# Mutating a minibinder against protoporphyrinogen IX dehydrogenase

The target is protoporphyrinogen IX dehydrogenase [quinone] from Ferrimonas.

Target sequence: MPGVLIVYMSRRGHTARVTRTIMRTIQAQGTECDMMDVVEAKHEGIDWDKYHTVVVGAPVLYGNFDDTVWEFIEKHRSELEARNNAFFCLSVVARNPAKATVEGNRYMQKFTAKSPWKPNLLKVFAGKVDYPNWGFWDSLSIKFIMKMTKGPTDPNTVIDYTDWDEVEAFSLAVNEMSQEG

Starting binder: DFLREILRAIADFLRFVEAFIRFFFEEISDDDDPDSPEDREAFREILAMALDQLKEQIEELIKKEKEKQ

Computed backbone of the complex, before any changes:
Amino acid sequence: MPGVLIVYMSRRGHTARVTRTIMRTIQAQGTECDMMDVVEAKHEGIDWDKYHTVVVGAPVLYGNFDDTVWEFIEKHRSELEARNNAFFCLSVVARNPAKATVEGNRYMQKFTAKSPWKPNLLKVFAGKVDYPNWGFWDSLSIKFIMKMTKGPTDPNTVIDYTDWDEVEAFSLAVNEMSQEG
Amino acid sequence: DFLREILRAIADFLRFVEAFIRFFFEEISDDDDPDSPEDREAFREILAMALDQLKEQIEELIKKEKEKQ
Repeated sequence: MPGVLIVYMSRRGHTARVTRTIMRTIQAQGTECDMMDVVEAKHEGIDWDKYHTVVVGAPVLYGNFDDTVWEFIEKHRSELEARNNAFFCLSVVARNPAKATVEGNRYMQKFTAKSPWKPNLLKVFAGKVDYPNWGFWDSLSIKFIMKMTKGPTDPNTVIDYTDWDEVEAFSLAVNEMSQEG
Repeated sequence: DFLREILRAIADFLRFVEAFIRFFFEEISDDDDPDSPEDREAFREILAMALDQLKEQIEELIKKEKEKQ
């Protein structure tokens, strides 16, 4: 039975944690689901015949997505389009509910305008702030966003803004989508 | 070596500045008030922190190199 594949990019570990939660939720429904880091997918390749559904996930970094994410989408557009597919992102501005929608999140709007692939399902999740565990440059980039959006900039700030009920709901939506086609 | 470490510190700084400038102008490009005092202050503050970090990194590398001599 064809399964679900989640390909993700994670810089700080939180996207990987969200991805793992999605995978385990789908597995709990009785659906086979694997996850691959985008670098692992590039080097090892993907056995596309195993998967009927593919999900791509990545954090917003500096108002964009990492080049490896774009390279993956461009290289594998036909495989993505041939399957049920979804894209999700993590964005610290999505801690504001108005920015946690595709319509209200500027970075998802930029994604939809730029991407050659038009995902069947799109989702924005709020991310995590963990300044003590980040390097200087990563912390500085998020502090800038926080100053622009009136968020916390105290260097000891650790806040998980992710709505894990929304992660579960997305996982169930992906599982339902995987059963339709 | 010392020269490679200096070049790496400069490269990290320039990579941040490029992304930072691009991100800042993208955030204000759809705004009818592109010259907000608060946005300019945030920009200056972040750039000053980046410059201070580069300066501290270079000073530390110079200090380490002198200690080897």

Every structure and every effect on binding described here is computed, not measured.

## F20Y and E26Q

In the binder's first helix, F20 rests against the target's F144, while E26 forms a salt bridge with target K110 and a backbone hydrogen bond with R106. Is the F20Y/E26Q mutant predicted to outcompete the starting binder?

No, it is predicted to lose badly, and the model cannot place it reliably. A hydroxyl in a greasy contact or the loss of a charge could be responsible. The starting binder remains the running best.

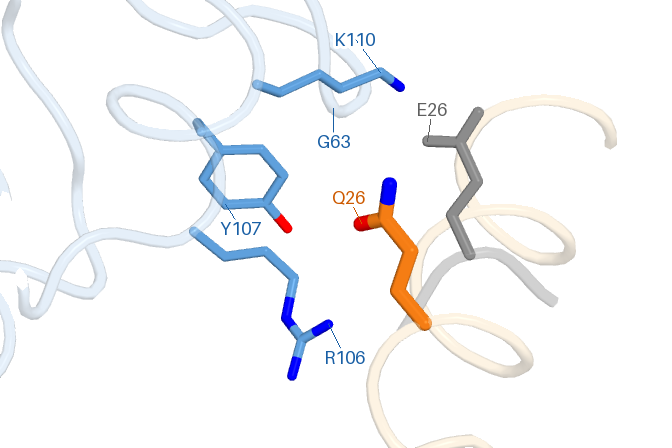
E26Q near target G63, R106, Y107 and K110, with the old side chain gray, the new one orange and target residues blue. The close-ups each come from a single predicted structure, whose polar contacts are dashed; the description keeps to bonds found in a majority of the models.

## D39N, A42I and E45D

In the second helix, D39 touches target M148, A42 touches K147, and E45 pairs with that lysine's charge. How does predicted binding shift, if at all, with these mutations?

It hardly shifts, and none is kept. N39 still touches M148, and I42 reaches F144 and M148 as well as K147. The shorter D45 loses the salt bridge, while binder E38 gains one with target K150. Gains and losses may cancel.

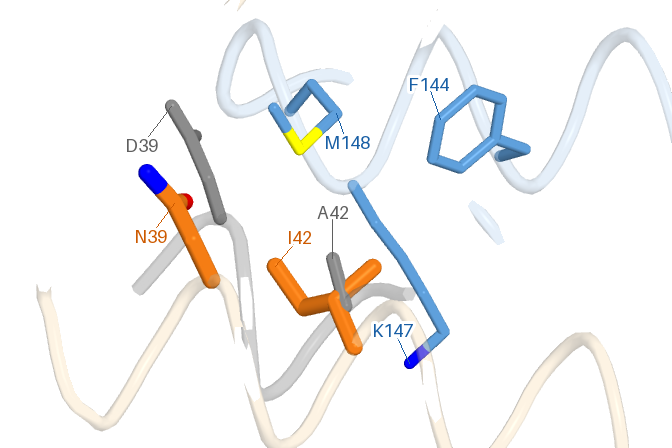
A42I and D39N beside target F144, K147 and M148.

## F24I, D39Y and I46L

Binder F24 lies against target F144 and M148, D39 against M148, and I46 against L140, K143, F144 and K147. Is this mutant expected to bind worse?

Yes, far worse, with no dependable placement on the target. Reshaping several side chains around F144 and M148 may spoil the fit, even though the replacements are largely hydrophobic.

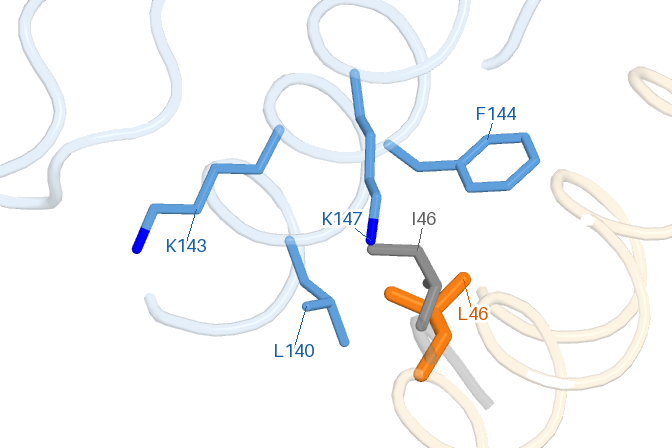
I46L among target L140, K143, F144 and K147.

## D31E, E45D and I46S

The binder's loop residue D31 makes no lasting contact, E45 pairs with target K147, and I46 covers the patch around L140 and F144. Would this mutant outcompete the running best?

No, it is predicted to fall far behind, and its position is uncertain. E45D appeared earlier without an overall loss, so suspicion falls on serine, which is probably too small and polar for the patch.

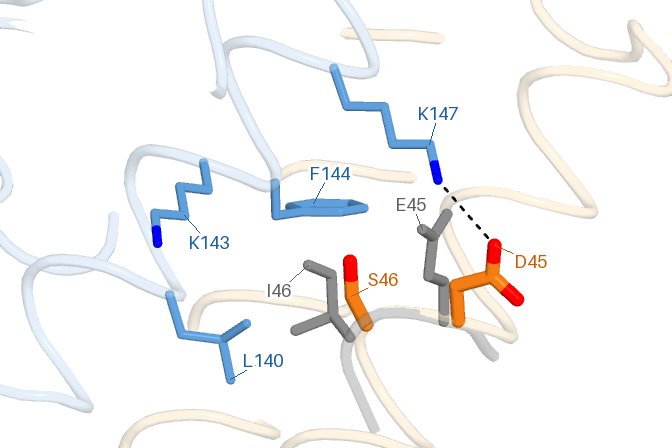
I46S and E45D near target L140, K143, F144 and K147.

## F24M, E27A and E45Q

Binder F24 touches target F144 and M148. E27 forms a salt bridge with R106 and a hydrogen bond with Y107, and E45 pairs with K147. Which way does computed binding move?

Sharply downward, and no convincing complex emerges. Removing two acids that face basic residues could explain this, as could losing the aromatic ring.

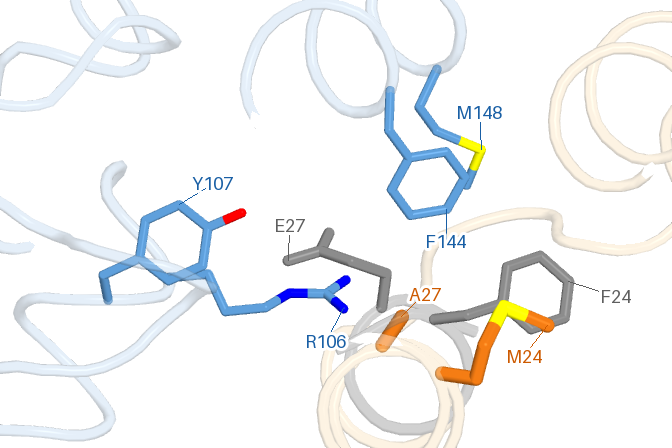
E27A and F24M, with the mutant laid onto the earlier design's pose, near target R106, Y107, F144 and M148.

## A42W and I46L

Binder A42 touches target K147, and I46, a helical turn away, meets L140, K143, F144 and K147. Does the model expect this mutant to bind worse?

Yes, much worse, and it finds no trustworthy arrangement. Tryptophan may be too bulky here, or leucine's different branching may fit poorly.

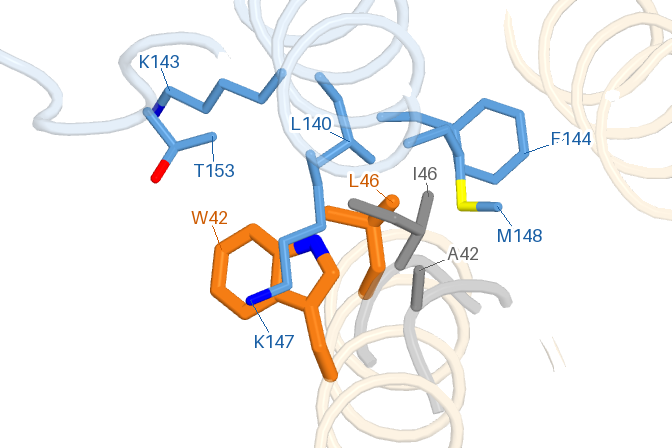
I46L and A42W amid target L140, K143, F144, K147, M148 and T153.

## I46S and Q53A

Binder I46 sits on the patch around target L140 and F144, while Q53 leans on F136 and W137. Could this mutant beat the running best?

No, it is predicted to lose heavily and cannot be positioned with confidence. Both mutations shorten side chains, probably leaving the second helix too little surface to hold the target.

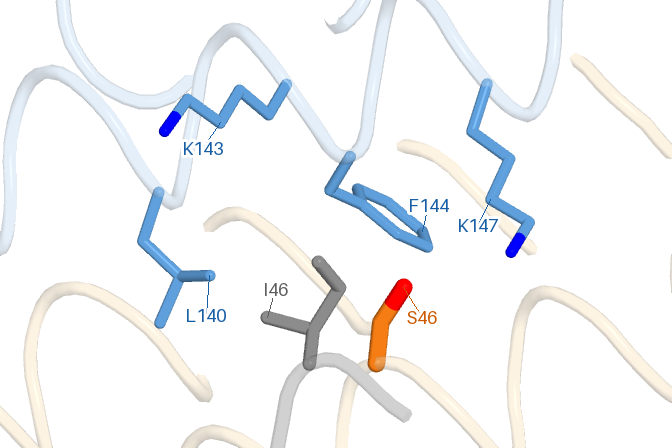
I46S facing target L140, K143, F144 and K147.

## A19L and A42I

Binder A19, in the first helix, touches target Y62, and A42, in the second, touches K147. How does predicted binding respond to these mutations?

It rises greatly, and this mutant becomes the running best. L19 stays against Y62, while I42 spans F144, K147 and M148. Binder E27 gains contact with F144 and I145, though F24 leaves M148.

The larger hydrophobic side chains probably fill space that alanine leaves empty. A42I also appeared in the evenly matched mutant, but with different partners, so neither mutation can take sole credit.

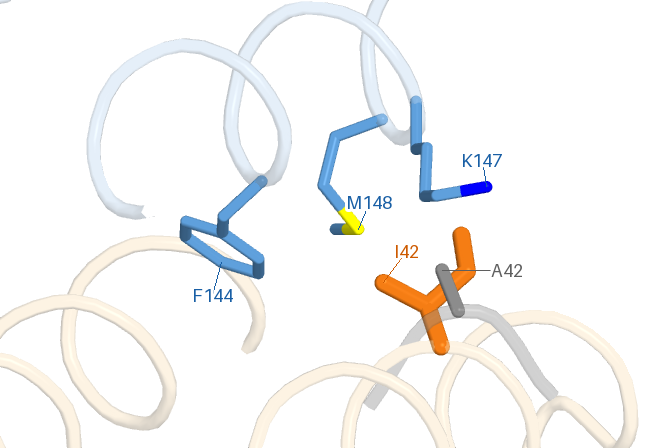
A42I beside target F144, K147 and M148.

## I28E and I46S

The binder's loop residue I28 just grazes target M148, and I46 now touches L140, F144 and K147. Is this mutant predicted to bind worse?

Yes, far worse, without a reliable placement, so it is dropped. I46S has accompanied a large loss with each set of partners, which suggests that this patch needs hydrophobic cover.

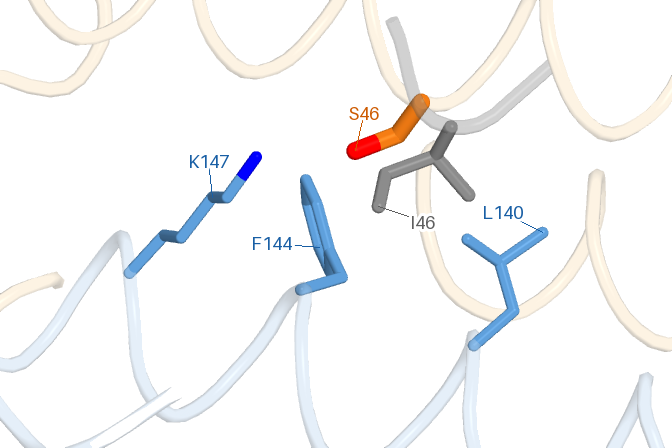
I46S near target L140, F144 and K147.

## F24Y and D30E

Binder F24 touches target F144, and D30, in the loop, forms a salt bridge with R106. Would this mutant outcompete the running best?

No, it is expected to lose by a wide margin. E30 preserves the salt bridge, but Y24 loses steady contact. Binder F16 and F23 leave target Y62, although R15 reaches it and L19 gains S141 and F144. The added hydroxyl may suit these nonpolar surroundings poorly and displace the helix.

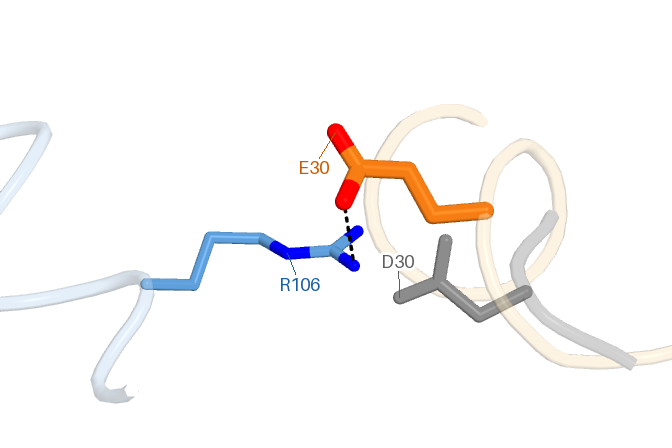
D30E beside target R106, with the old binder laid onto the new pose.

## D12N, E27D and I46T

Binder D12 touches target W137, and I46 touches L140, F144 and K147. E27 bonds with R106 and Y107 and lies along F144 and I145. What happens to predicted binding?

It drops steeply. N12 keeps W137, but T46 loses K147. D27 pairs with K110 and still touches R106 and Y107, yet gives up its bonds to them and its reach to F144 and I145. The shorter side chains probably cover less hydrophobic surface, though their effects cannot be separated.

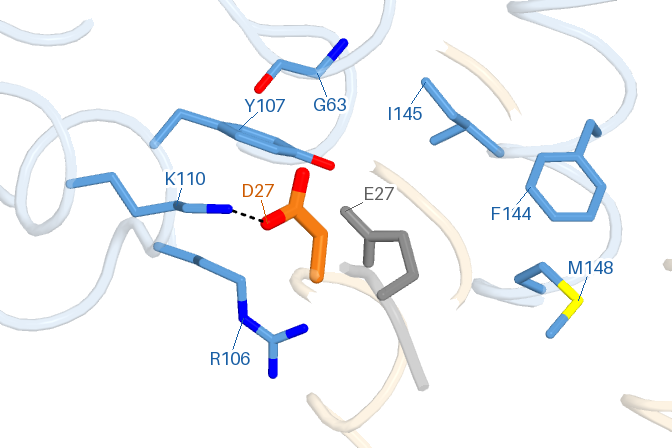
E27D among target G63, R106, Y107, K110, F144, I145 and M148.

## F16L and E27Q

Binder F16 nestles among target Y62, W137, L140 and S141, while E27 bonds with R106 and Y107. Is this mutant expected to bind worse?

Yes, far worse. L16 loses Y62, and Q27 abandons its partners and only brushes M148. Binder F23 and F24 also lose contacts. An uncharged amide cannot form a salt bridge, which may help loosen this end of the helix.

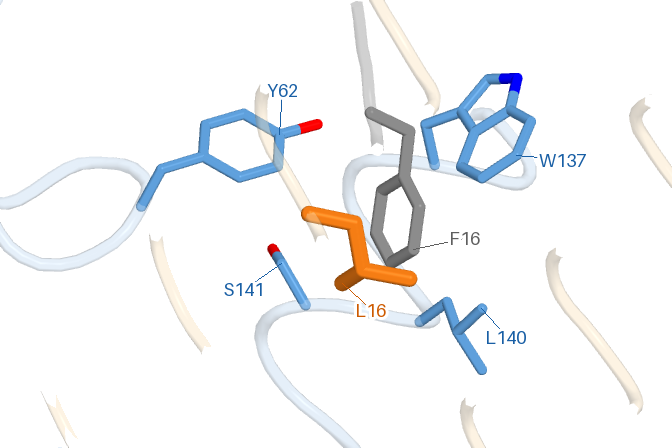
F16L among target Y62, W137, L140 and S141.

## F16W, F24N and D39N

Binder F16 occupies the site between target Y62 and W137, F24 touches F144, and D39 touches M148. Might this mutant outcompete the running best?

No, it is predicted to trail far behind. W16 adds hydrogen bonds to S141 and the W137 backbone, and N39 keeps M148, but N24 comes away from the target. Binder D12 also loses W137, and E27 loses F144. The new bonds apparently cannot offset the lost packing.

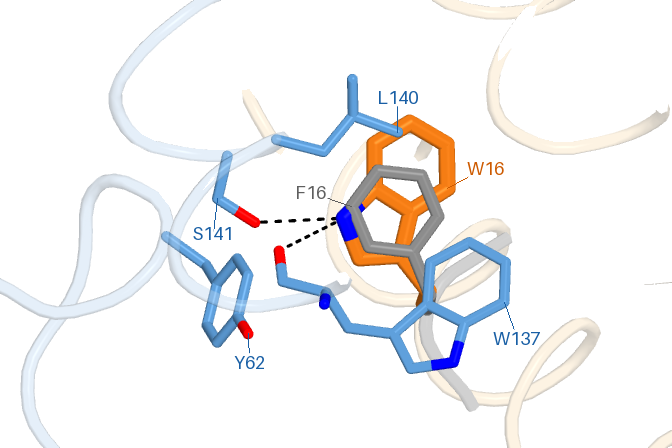
F16W among target Y62, W137, L140 and S141.

## L19F, F20A and D39N

Binder L19 touches target Y62, its neighbor F20 touches F144, and D39 touches M148. In which direction does computed binding shift, if any?

Upward, and this mutant becomes the running best. F19 reaches Y62, G63, S141 and I145, while A20 and N39 keep their predecessors' contacts. Binder R15 and R22 now hydrogen-bond to Y62, as F16 and F23 leave it. Moving the ring from position 20 to 19 plausibly fills the space beside Y62 better, with alanine making room.

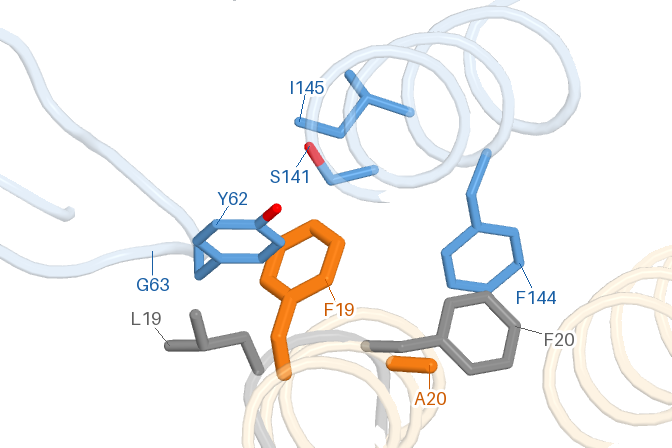
L19F and F20A near target Y62, G63, S141, F144 and I145, with the old binder laid onto the new pose.

## E27D, D31E and M49Y

Binder E27 now bonds with target R106, Y107 and K110. D31 has no steady partner, and M49, in the second helix, touches L140. Is this mutant predicted to bind worse?

No, better, and it takes over as the running best. D27 keeps Y107 and K110, and Y49 covers F136 as well as L140. The longer E31 hydrogen-bonds to N96 and pairs with K99, which binder S29 and D32 also engage.

An anchored loop and wider aromatic cover probably outweigh the contacts lost, including binder F24's with target F144. E27D and D31E each appeared in a losing mutant too, so context seems to matter.

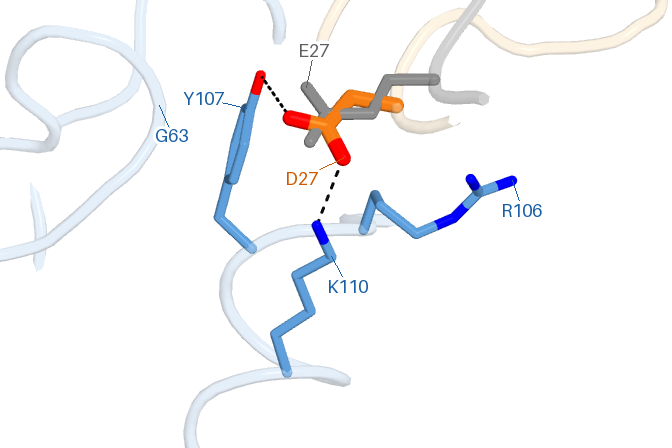
E27D near target G63, R106, Y107 and K110.

## D12A, Q53Y and Q57W

Binder D12 touches target W137, Q53 touches F136, and Q57 both touches and hydrogen-bonds to W137. Would this mutant outcompete the running best?

No, it is predicted to lose. All the new residues touch W137, and Y53 keeps F136, but position 57's hydrogen bond disappears. Farther off, binder E26 loses its salt bridge to K110 and E31 its bond to N96. Extra aromatic bulk may nudge the binder away from these polar partners.

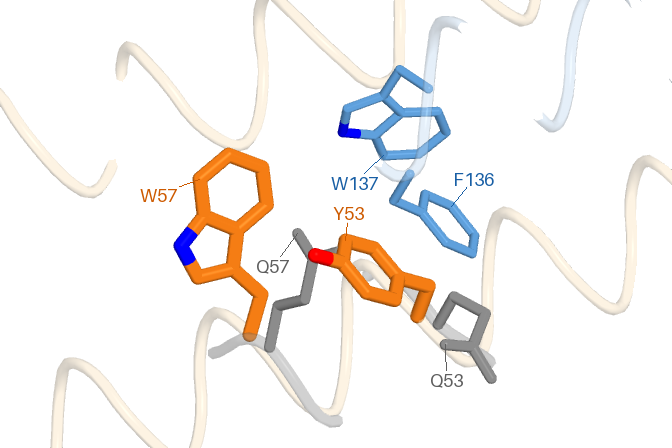
Q53Y and Q57W beside target F136 and W137.

## F23I and E31N

Binder F23 lies across target F144, I145 and M148, while E31 bonds with N96 and K99. How does predicted binding change?

It falls sharply. I23 keeps F144 and gains Y107, but loses I145 and M148. N31 trades its polar partners for M148, and binder D32 lets go of K99 and T149. The mutant probably both thins the hydrophobic contact and frees the loop.

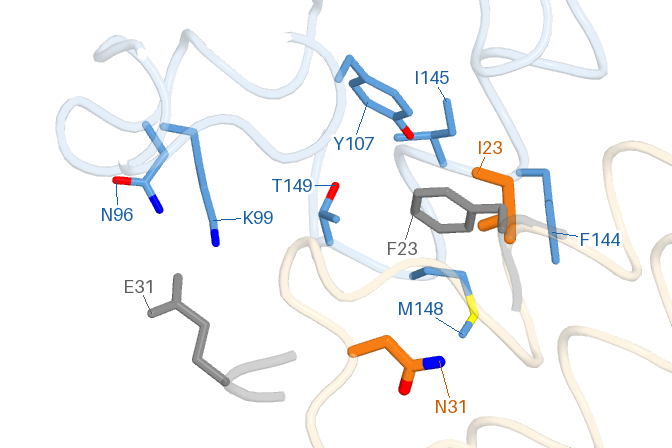
F23I and E31N near target N96, K99, Y107, F144, I145, M148 and T149.

## What this target wants from a binder

The best design overall carries A19F, F20A, E27D, D31E, D39N, A42I and M49Y relative to the start. It is predicted to bind far better, with a confidently modelled interface.

Final binder: DFLREILRAIADFLRFVEFAIRFFFEDISDEDDPDSPENREIFREILAYALDQLKEQIEELIKKEKEKQ

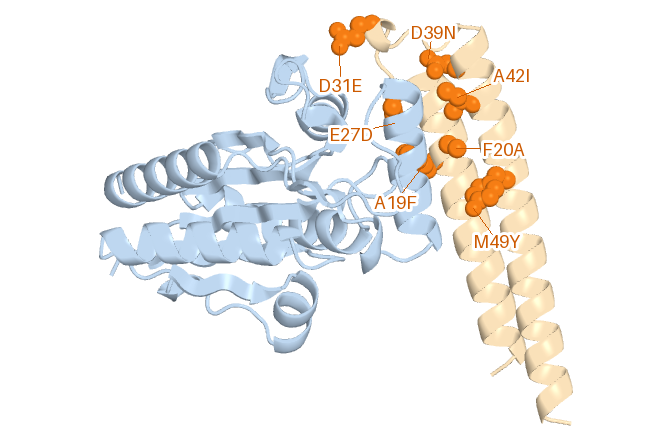
The final complex, with the target pale blue, the binder pale orange and side chains that differ from the start as orange spheres.

Because mutations always came in groups, preferences at single positions are inferences. The predictions favor hydrophobic cover along the target helix from F136 to M148 and over nearby Y62. The binder's first helix supplies this with phenylalanines at 16, 19, 23 and 24, and a small residue at 20 beside F19. The second supplies isoleucines at 42 and 46 and tyrosine at 49.

Around that core, the predictions favor acids at binder positions 26, 27, 31 and 32, facing target K110 and K99. They also favor hydrogen bonds from binder R15 and R22 to target Y62, and from Q57 to W137.

The changes to avoid are replacing binder F16, F23, F24 or I46, even conservatively, and neutralizing the acids at 26, 27 or 31, since every such mutant fares far worse in the predictions. Extra bulk is no guarantee either, as the mutants with tryptophan at 16, 42 or 57 are all predicted to lose.